Biochemist: What surface does this nanobody cover on adenylate cyclase Cya3 from Roseobacteraceae?

The target sequence, possibly a single domain, is MGWLEVYADRPAEAFGHFEHAMRLSPLDPMNFNNLVGMASAHQISGGYGASADLFLRALMERPSAFWIHRNLAPALLAAGRIDEAEVSKAALLKAYPDMTIRRYKEAMVFSPQALEGFSVYLRKLGIPEE

The starting nanobody is QVQLVESGGGLVQAGGSLRLSCAASGFTYPPVFGYWYRQAPGKEREWVAAILIIDSVTRYADSVKGRFTISRDNAKNTVYLQMNSLKPEDTAVYYCNVKALSRSATSRSYWGQGTQVTVSA

The two are predicted to dock like this:
């Protein structure tokens, strides 16, 4: 349910659902998905610092989830955490050497408005458009 | 409670090598990013190297590429800086910096006290 609100660009409603799910099941598999969902909701609502922290927490749970850097790197830059954003970008390009803004938008299921907002920061990090 | 202990600094002749260590303890969550900075007398502190601790992805300042290597040992919660082919221009106090989530899951930046590296001609 929380992911439906994220996809529908309704982050305030999504927070309630993810927080409730995490209280009911603080253990392993559902926590990762809830962390990513809360991080995404924060990113859409402009809470870039909180978003980055939640994405980092998700990476600690699942270090092999390299796809998280697609959202983490722009969230870090948007939060003014440039030193971290550059390292996250390096991890992104290591995992996805052919990453472009177009491929990012094709791979993600967020609204066009949210995707364009995230893409501004990917572009500032030097990710090519094409 | 949270401590970063730097070691390995000292005096070395140009062309020599040193290995700096930054041992981390007292963290609720393991550090996520590790950095080395340096500050020469009368200069601004400058970034030297960075590592994504959970993945080993590294970055280096242009002035040290090919000579310095950042690494980590997660079992020991330690970040290293191997410094080879040292030059007098590398003389500085070297600072370890790590980023880690606090108990409240908010990211915080932690700094060591610094260790002096002096490279003589």
């Amino acid at each position: 349910m929380g992911w439906l609100e994220v996809y529908a660009d309704r982050p305030a409603e999504a927070f309630g659902h993810f927080e409730h799910a995490m209280r009911l099941s603080p253990l392993d598999p559902m926590n990762f998905n809830n962390l990513v969902g809360m991080a995404s909701a924060h990113q859409i609502s402009g809470g870039y610092g909180a978003s980055a922290d939640l994405f980092l927490r998700a990476l600690m749970e699942r270090p092999s989830a390299f796809w998280i850097h697609r959202n983490l790197a722009p969230a870090l830059l948007a939060a003014g955490r440039i030193d971290e954003a550059e390292v996250s970008k390096a991890a992104l390009l290591k995992a996805y050497p052919d990453m472009t803004i177009r491929r990012y938008k094709e791979a993600m299921v967020f609204s066009p408005q949210a995707l364009e907002g995230f893409s501004v920061y990917l572009r500032k990090l030097g990710i090519p458009e094409e | 409670q949270v401590q970063l202990v730097e070691s390995g600094g000292g005096l070395v002749q140009a062309g020599g090598s040193l290995r700096l260590s930054c041992a981390a303890s007292g963290f609720t969550y393991p550090p996520v990013f590790g950095y080395w900075y340096r500050q020469a007398p009368g200069k601004e502190r400058e970034w030297v190297a960075a590592i994504l601790i959970i993945d080993s992805v590294t970055r280096y300042a242009d002035s040290v590429k090919g000579r310095f290597t950042i690494s980590r040992d997660n079992a020991k919660n330690t970040v290293y800086l191997q410094m080879n082919s040292l030059k007098p221009e590398d003389t500085a106090v070297y600072y370890c910096n790590v980023k880690a989530l606090s108990r409240s899951a908010t990211s915080r930046s932690y700094w060591g006290q610094g260790t002096q590296v002096t490279v003589s001609a």

Structural biologist: A mostly helical face, mixing hydrophobic side chains with charged ones. Every structure and binding verdict here comes from prediction rather than measurement. Numbering is sequential along each chain, not by an antibody scheme. Substitutions are always in the binder, and each variant is compared with the parent sequence, the best design so far.

Biochemist: In CDR1, Phe33 packs against target Leu56, Glu84 and Val87. Would you expect Phe33Tyr to destabilise the complex?

Structural biologist: Yes, severely. Tyrosine keeps the same partners, so the contacts don't explain it. Perhaps its hydroxyl is costly to bury in these largely hydrophobic surroundings.

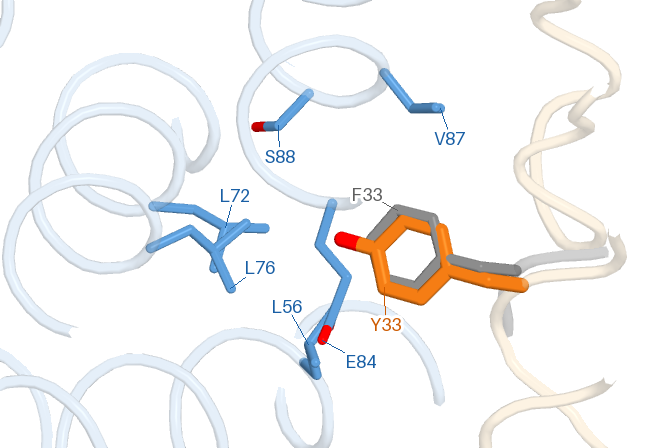
Phe33Tyr near target Leu56, Glu84 and Val87, with the old side chain gray, the new one orange and target residues blue. The close-ups each come from a single predicted structure, whose polar contacts are dashed; the text follows the consensus of the predictions, so the two can differ.

Biochemist: Ile51 in CDR2 grazes target Val87, while Leu101 in CDR3 lies against Asp53, Arg57 and Met60. Does Ile51Leu with Leu101Gly hurt binding?

Structural biologist: Yes, badly, by prediction, and no reliable pose emerges. Glycine removes a packing side chain and may loosen the loop, though either substitution could be responsible.

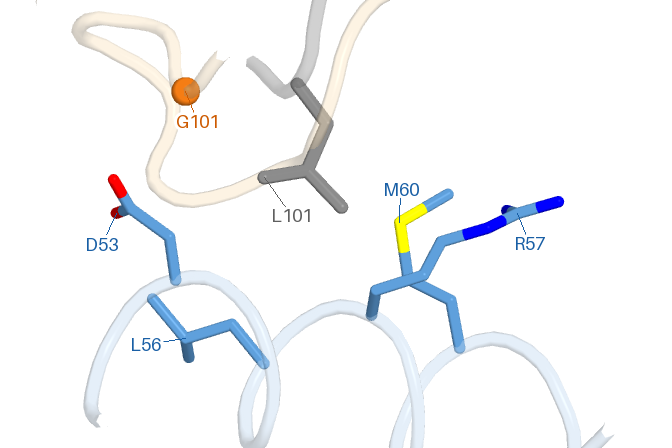
Leu101Gly with target Asp53, Leu56, Arg57 and Met60.

Biochemist: Arg59 in CDR2 rests on target Glu86 and Ala90. Ser107 in CDR3 hydrogen-bonds to Arg81 and, through its backbone, to Asp53. Does Arg59Phe with Ser107Tyr weaken or strengthen the grip?

Structural biologist: The predicted grip is far weaker, with no dependable placement. Aromatic rings may suit these charged surroundings poorly.

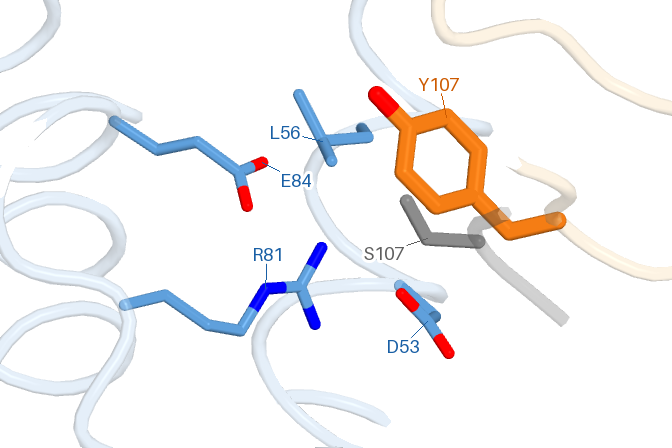
Ser107Tyr with target Asp53, Arg81 and Glu84.

Biochemist: Leu52 in CDR2 only brushes target His69, Val87 and Ala91. Would Leu52Ile destabilise the complex, together with Ser107Ile at that hydrogen-bonding serine?

Structural biologist: Very much so, in the model, which cannot settle on a pose. Isoleucine's side chain offers no hydrogen bond to target Arg81, but the change at 52 may matter too.

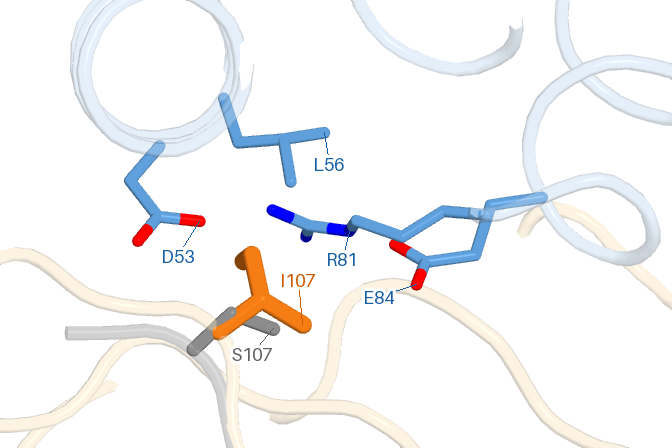
Ser107Ile laid onto the parent's pose, near target Asp53, Arg81 and Glu84.

Biochemist: Asp55 in CDR2 is just within reach of target Phe66, Ala91 and Lys94. Does Asp55Met hurt binding?

Structural biologist: No, predicted binding is essentially unchanged. Methionine packs against target Phe66 and His69, so there seems to be room, but this packing earns nothing evident. The parent sequence stays.

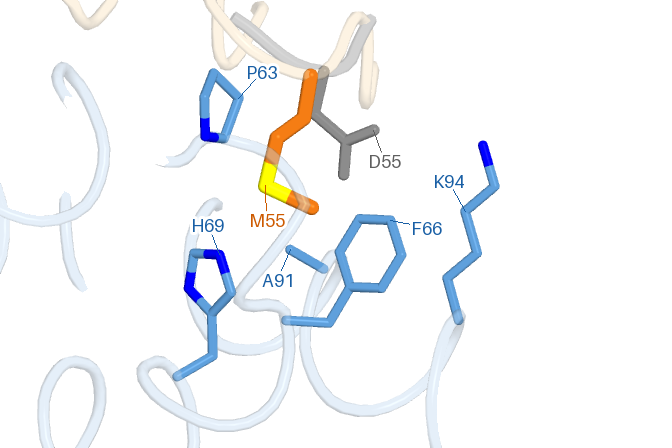
Asp55Met with target Phe66, His69, Ala91 and Lys94.

Biochemist: Tyr29 in CDR1 leans on target Arg57 and Met60, and Ser107 bonds to Asp53 and Arg81. Does Tyr29Asp with Ser107Arg loosen or tighten the grip?

Structural biologist: It is predicted to loosen it. Binder Asp29 finds no lasting partner, while Arg107 forms a salt bridge with target Glu84 but sits near the like charge of Arg81. Losing the tyrosine's packing may be the cost, though this pair cannot establish that.

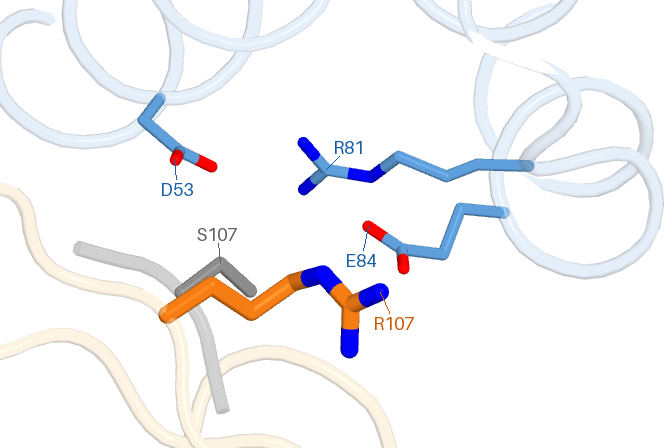
Ser107Arg with target Asp53, Arg81 and Glu84.

Biochemist: Lys99 in CDR3 forms a salt bridge with target Asp83 and touches Glu84. Would Lys99Tyr destabilise the complex, combined with Leu52Val at the lightly contacting leucine?

Structural biologist: Yes, greatly, and the predicted pose is unreliable. Removing a positive charge beside acidic residues is a plausible cause, although the valine could contribute.

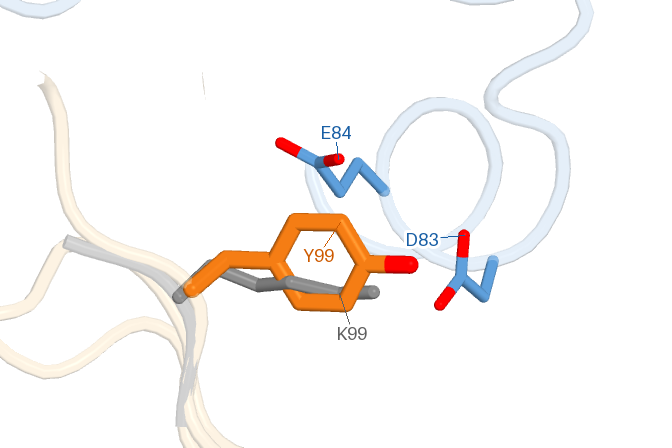
Lys99Tyr laid onto the parent's pose, near target Asp83 and Glu84.

Biochemist: Pro30 in CDR1 skims target Met60, and Ala105 in CDR3 skims Asp53 and Arg57. Does Pro30Asp with Ala105His hurt binding?

Structural biologist: No, it is predicted to help. Binder Asp30 makes a salt bridge with target Arg57 and packs against Met60. Binder His105 lies against target Leu54 and hydrogen-bonds to Arg57. Engaging that arginine probably underlies the gain, and both substitutions enter the parent sequence.

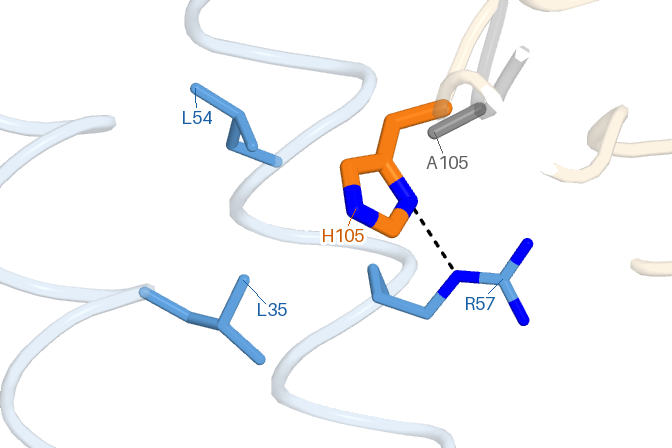
Ala105His with target Leu35, Leu54 and Arg57.

Biochemist: Phe33 still sits against target Leu56, Glu84 and Val87, and Ser107 against Asp53 and Arg81. Does Phe33Leu with Ser107Glu weaken or strengthen the grip?

Structural biologist: It weakens the modelled grip sharply, leaving no credible pose. Leucine may underfill the ring's space, and glutamate brings negative charge near target Asp53 and Glu84.

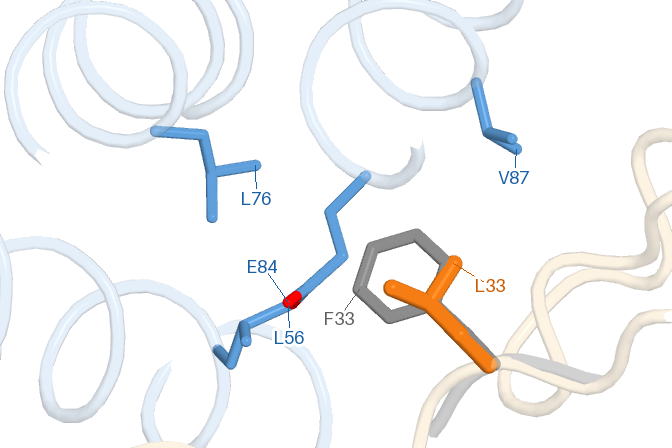
Phe33Leu laid onto the parent's pose, near target Leu56, Glu84 and Val87.

Biochemist: Around CDR2, Ala50 grazes target Val87, Ile54 contacts target Leu59, Met60 and Pro63, and Val57 covers target Ala90 and Ala91. Would Ala50Phe, Ile54Val and Val57Trp destabilise the complex?

Structural biologist: A large destabilisation is likely, with no trustworthy placement. The big rings may crowd a close fit against the helix, but no single substitution can be blamed.

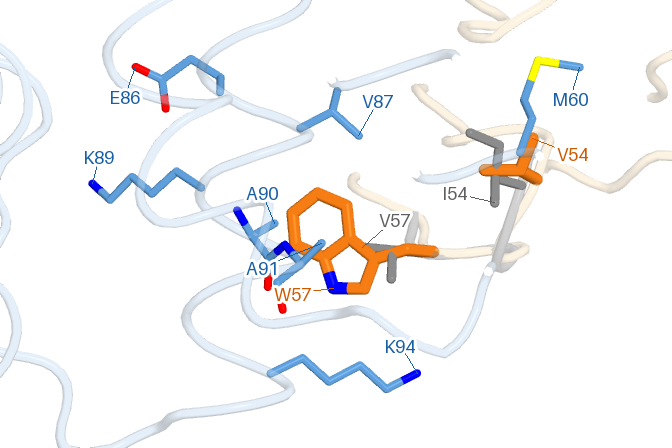
Val57Trp and Ile54Val laid onto the parent's pose, near target Met60, Ala90 and Ala91.

Biochemist: Tyr35 hydrogen-bonds to the backbone of target Asp83 and Glu84, Phe33 holds its usual site, and Leu101 now meets target Asp53, Leu56 and Arg57. Do Phe33Tyr, Tyr35Arg and Leu101Pro together hurt binding?

Structural biologist: Yes, predicted binding falls steeply and the pose is uncertain. Phe33Tyr is already damaging alone, so this says little about the others.

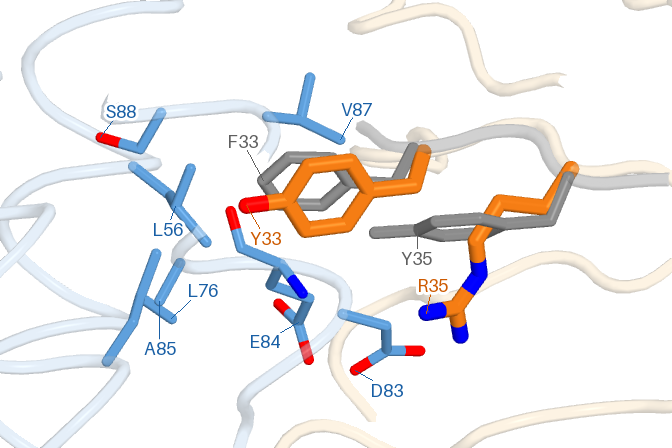
Phe33Tyr and Tyr35Arg laid onto the parent's pose, near target Leu56, Asp83, Glu84 and Val87.

Biochemist: Lys99 now pairs with target Asp83 and Glu84, while His105 contacts target Leu54 and bonds to Arg57. Does Lys99Arg with His105Ala weaken or strengthen the grip?

Structural biologist: Neither, as predicted, so the parent sequence stands. Binder Arg99 keeps the bridge to target Glu84 but approaches Arg81, and Ala105 keeps the packing without the hydrogen bond. That hints that Asp30 matters more than His105 in the earlier gain.

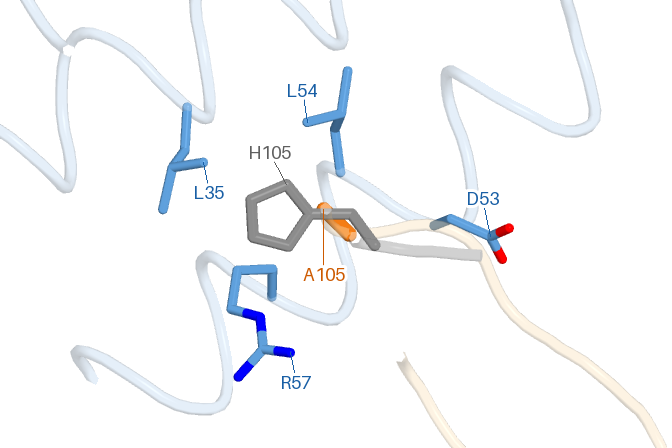
His105Ala with target Asp53, Leu54 and Arg57.

Biochemist: Arg59 lies along target Glu86, Val87 and Ala90, and Leu101 against target Asp53, Leu56 and Arg57. Would Arg59Gly with Leu101Met destabilise the complex?

Structural biologist: Yes, heavily, and no convincing pose is predicted. Glycine gives up a long packing side chain, and methionine may fit less snugly than leucine. Their effects cannot be separated.

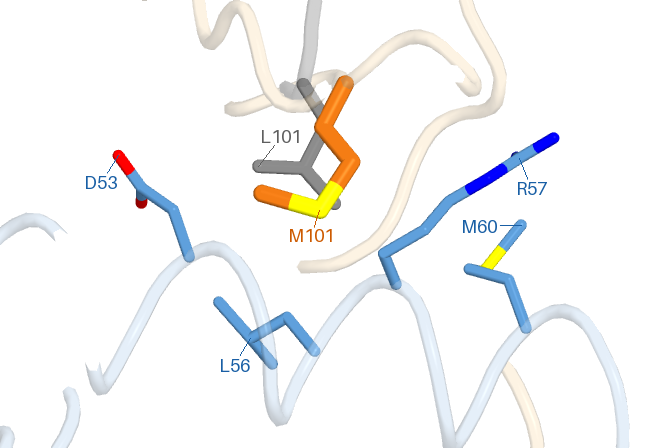
Leu101Met with target Asp53, Leu56, Arg57 and Met60.

Biochemist: Return to Ile54 on target Leu59, Met60 and Pro63, Val57 on target Ala90 and Ala91, and His105 on target Leu54 and Arg57. Do Ile54Phe, Val57Pro and His105Ala hurt binding?

Structural biologist: Yes, the predicted loss is large. Binder Phe54 retains only target Met60, Pro57 shifts to target Val87 and Ala91, and binder Tyr35 loses its bonds to the target backbone. Ala105 keeps its packing and is tolerated in an earlier variant, so the CDR2 changes are likelier causes.

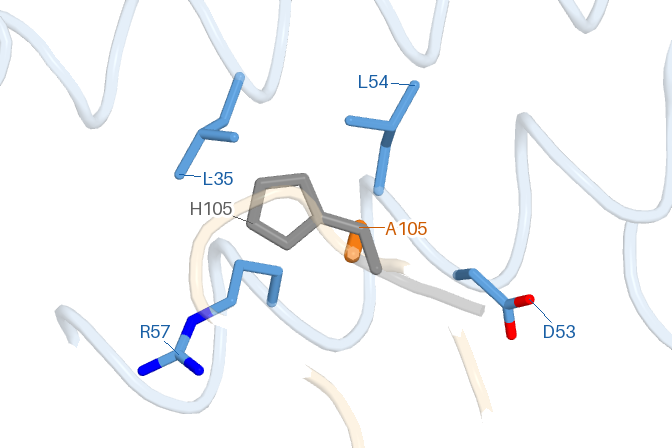
His105Ala with target Leu35, Asp53, Leu54 and Arg57.

Biochemist: Does Ser107Arg alone, replacing the serine bonded to target Asp53 and Arg81, weaken or strengthen the grip?

Structural biologist: It strengthens the predicted grip and joins the parent sequence. Arginine keeps the backbone bond to target Asp53 and takes over the Glu84 salt bridge from binder Lys99, apparently outweighing repulsion from target Arg81. This points to Tyr29Asp in the earlier loss, although the parent differs.

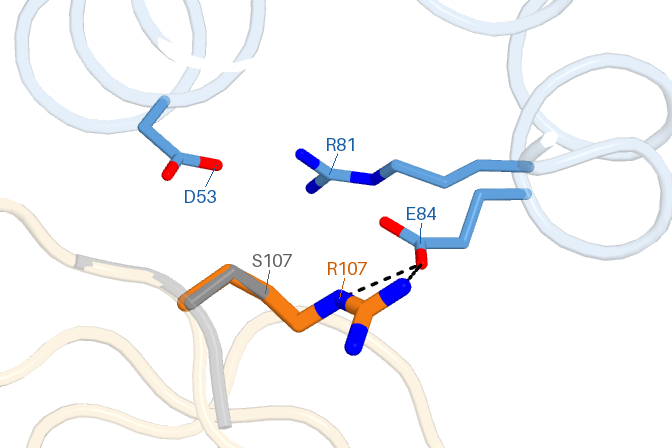
Ser107Arg with target Asp53, Arg81 and Glu84.

Biochemist: Lys99 now bridges to target Asp83 and only packs against Glu84. Would Lys99Arg alone destabilise the complex?

Structural biologist: No, stability likely stays the same, and lysine is retained. Arginine forms salt bridges with both acids, yet either positive side chain seems sufficient.

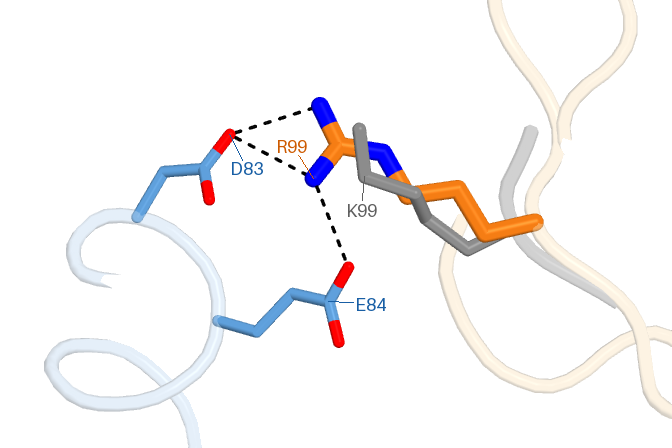
Lys99Arg with target Asp83 and Glu84.

Biochemist: Asp55 hardly reaches target Phe66, His69 and Ala91, Lys99 pairs with Asp83, and His105 bonds to target Arg57. Do Asp55Gln, Lys99Arg and His105Ala hurt binding?

Structural biologist: No, they are predicted to help, and all are kept. Binder Gln55 packs against target Leu59 and Phe66 and hydrogen-bonds to His69 and the Pro63 backbone. Binder Arg99 bridges to target Asp83 and Glu84, while Ala105 rests on target Asp53 and Leu54. Glutamine is the likeliest contributor, since the other substitutions are neutral earlier and it adds hydrogen bonds that methionine lacks, but it is never tested alone.

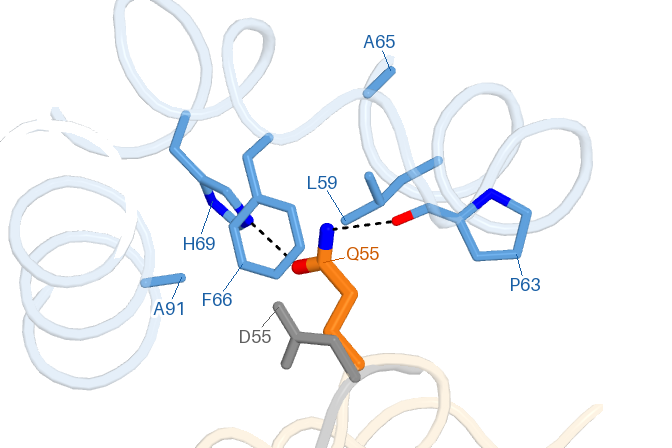
Asp55Gln with target Leu59, Pro63, Phe66 and His69.

Biochemist: Which design is best overall?

Structural biologist: That last variant, carrying Pro30Asp, Asp55Gln, Lys99Arg and Ser107Arg, with position 105 back to alanine. Its modelled interface is confident, and its predicted binding is far better than at the start.

Its sequence is QVQLVESGGGLVQAGGSLRLSCAASGFTYDPVFGYWYRQAPGKEREWVAAILIIQSVTRYADSVKGRFTISRDNAKNTVYLQMNSLKPEDTAVYYCNVRALSRSATRRSYWGQGTQVTVSA

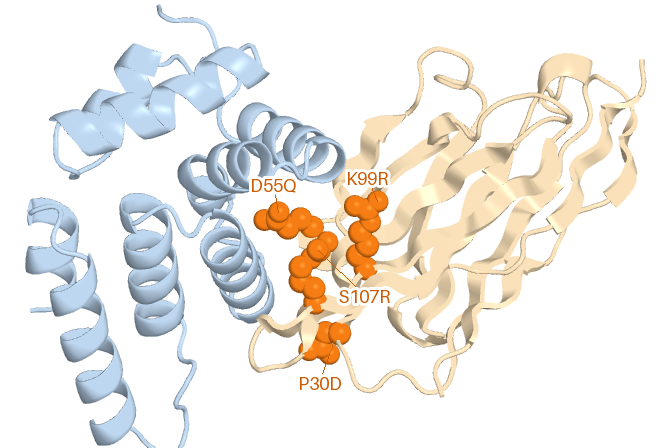
The final complex, with the target pale blue, the binder pale orange and side chains differing from the start as orange spheres.

Biochemist: So what does this target want from a binder?

Structural biologist: The predictions favor hydrophobic packing flanked by matched charges. Binder Phe33 sits on target Leu56 and Val87, supported by Val32 and Leu101, while Tyr35 bonds to the target backbone. In CDR2, binder Ile54, Val57 and Arg59 are worth preserving, and glutamine at 55 can both pack and hydrogen-bond.

They also favor aspartate at binder position 30 facing target Arg57, lysine or arginine at 99 facing Asp83, and arginine at 107 reaching Glu84. Position 105 accepts alanine or histidine.

The clearest thing to avoid is tyrosine at 33. Bulky rings in CDR2, replacing Leu101 and removing the charge at 59 or 99 also look unfavorable, though that evidence comes only from combined substitutions.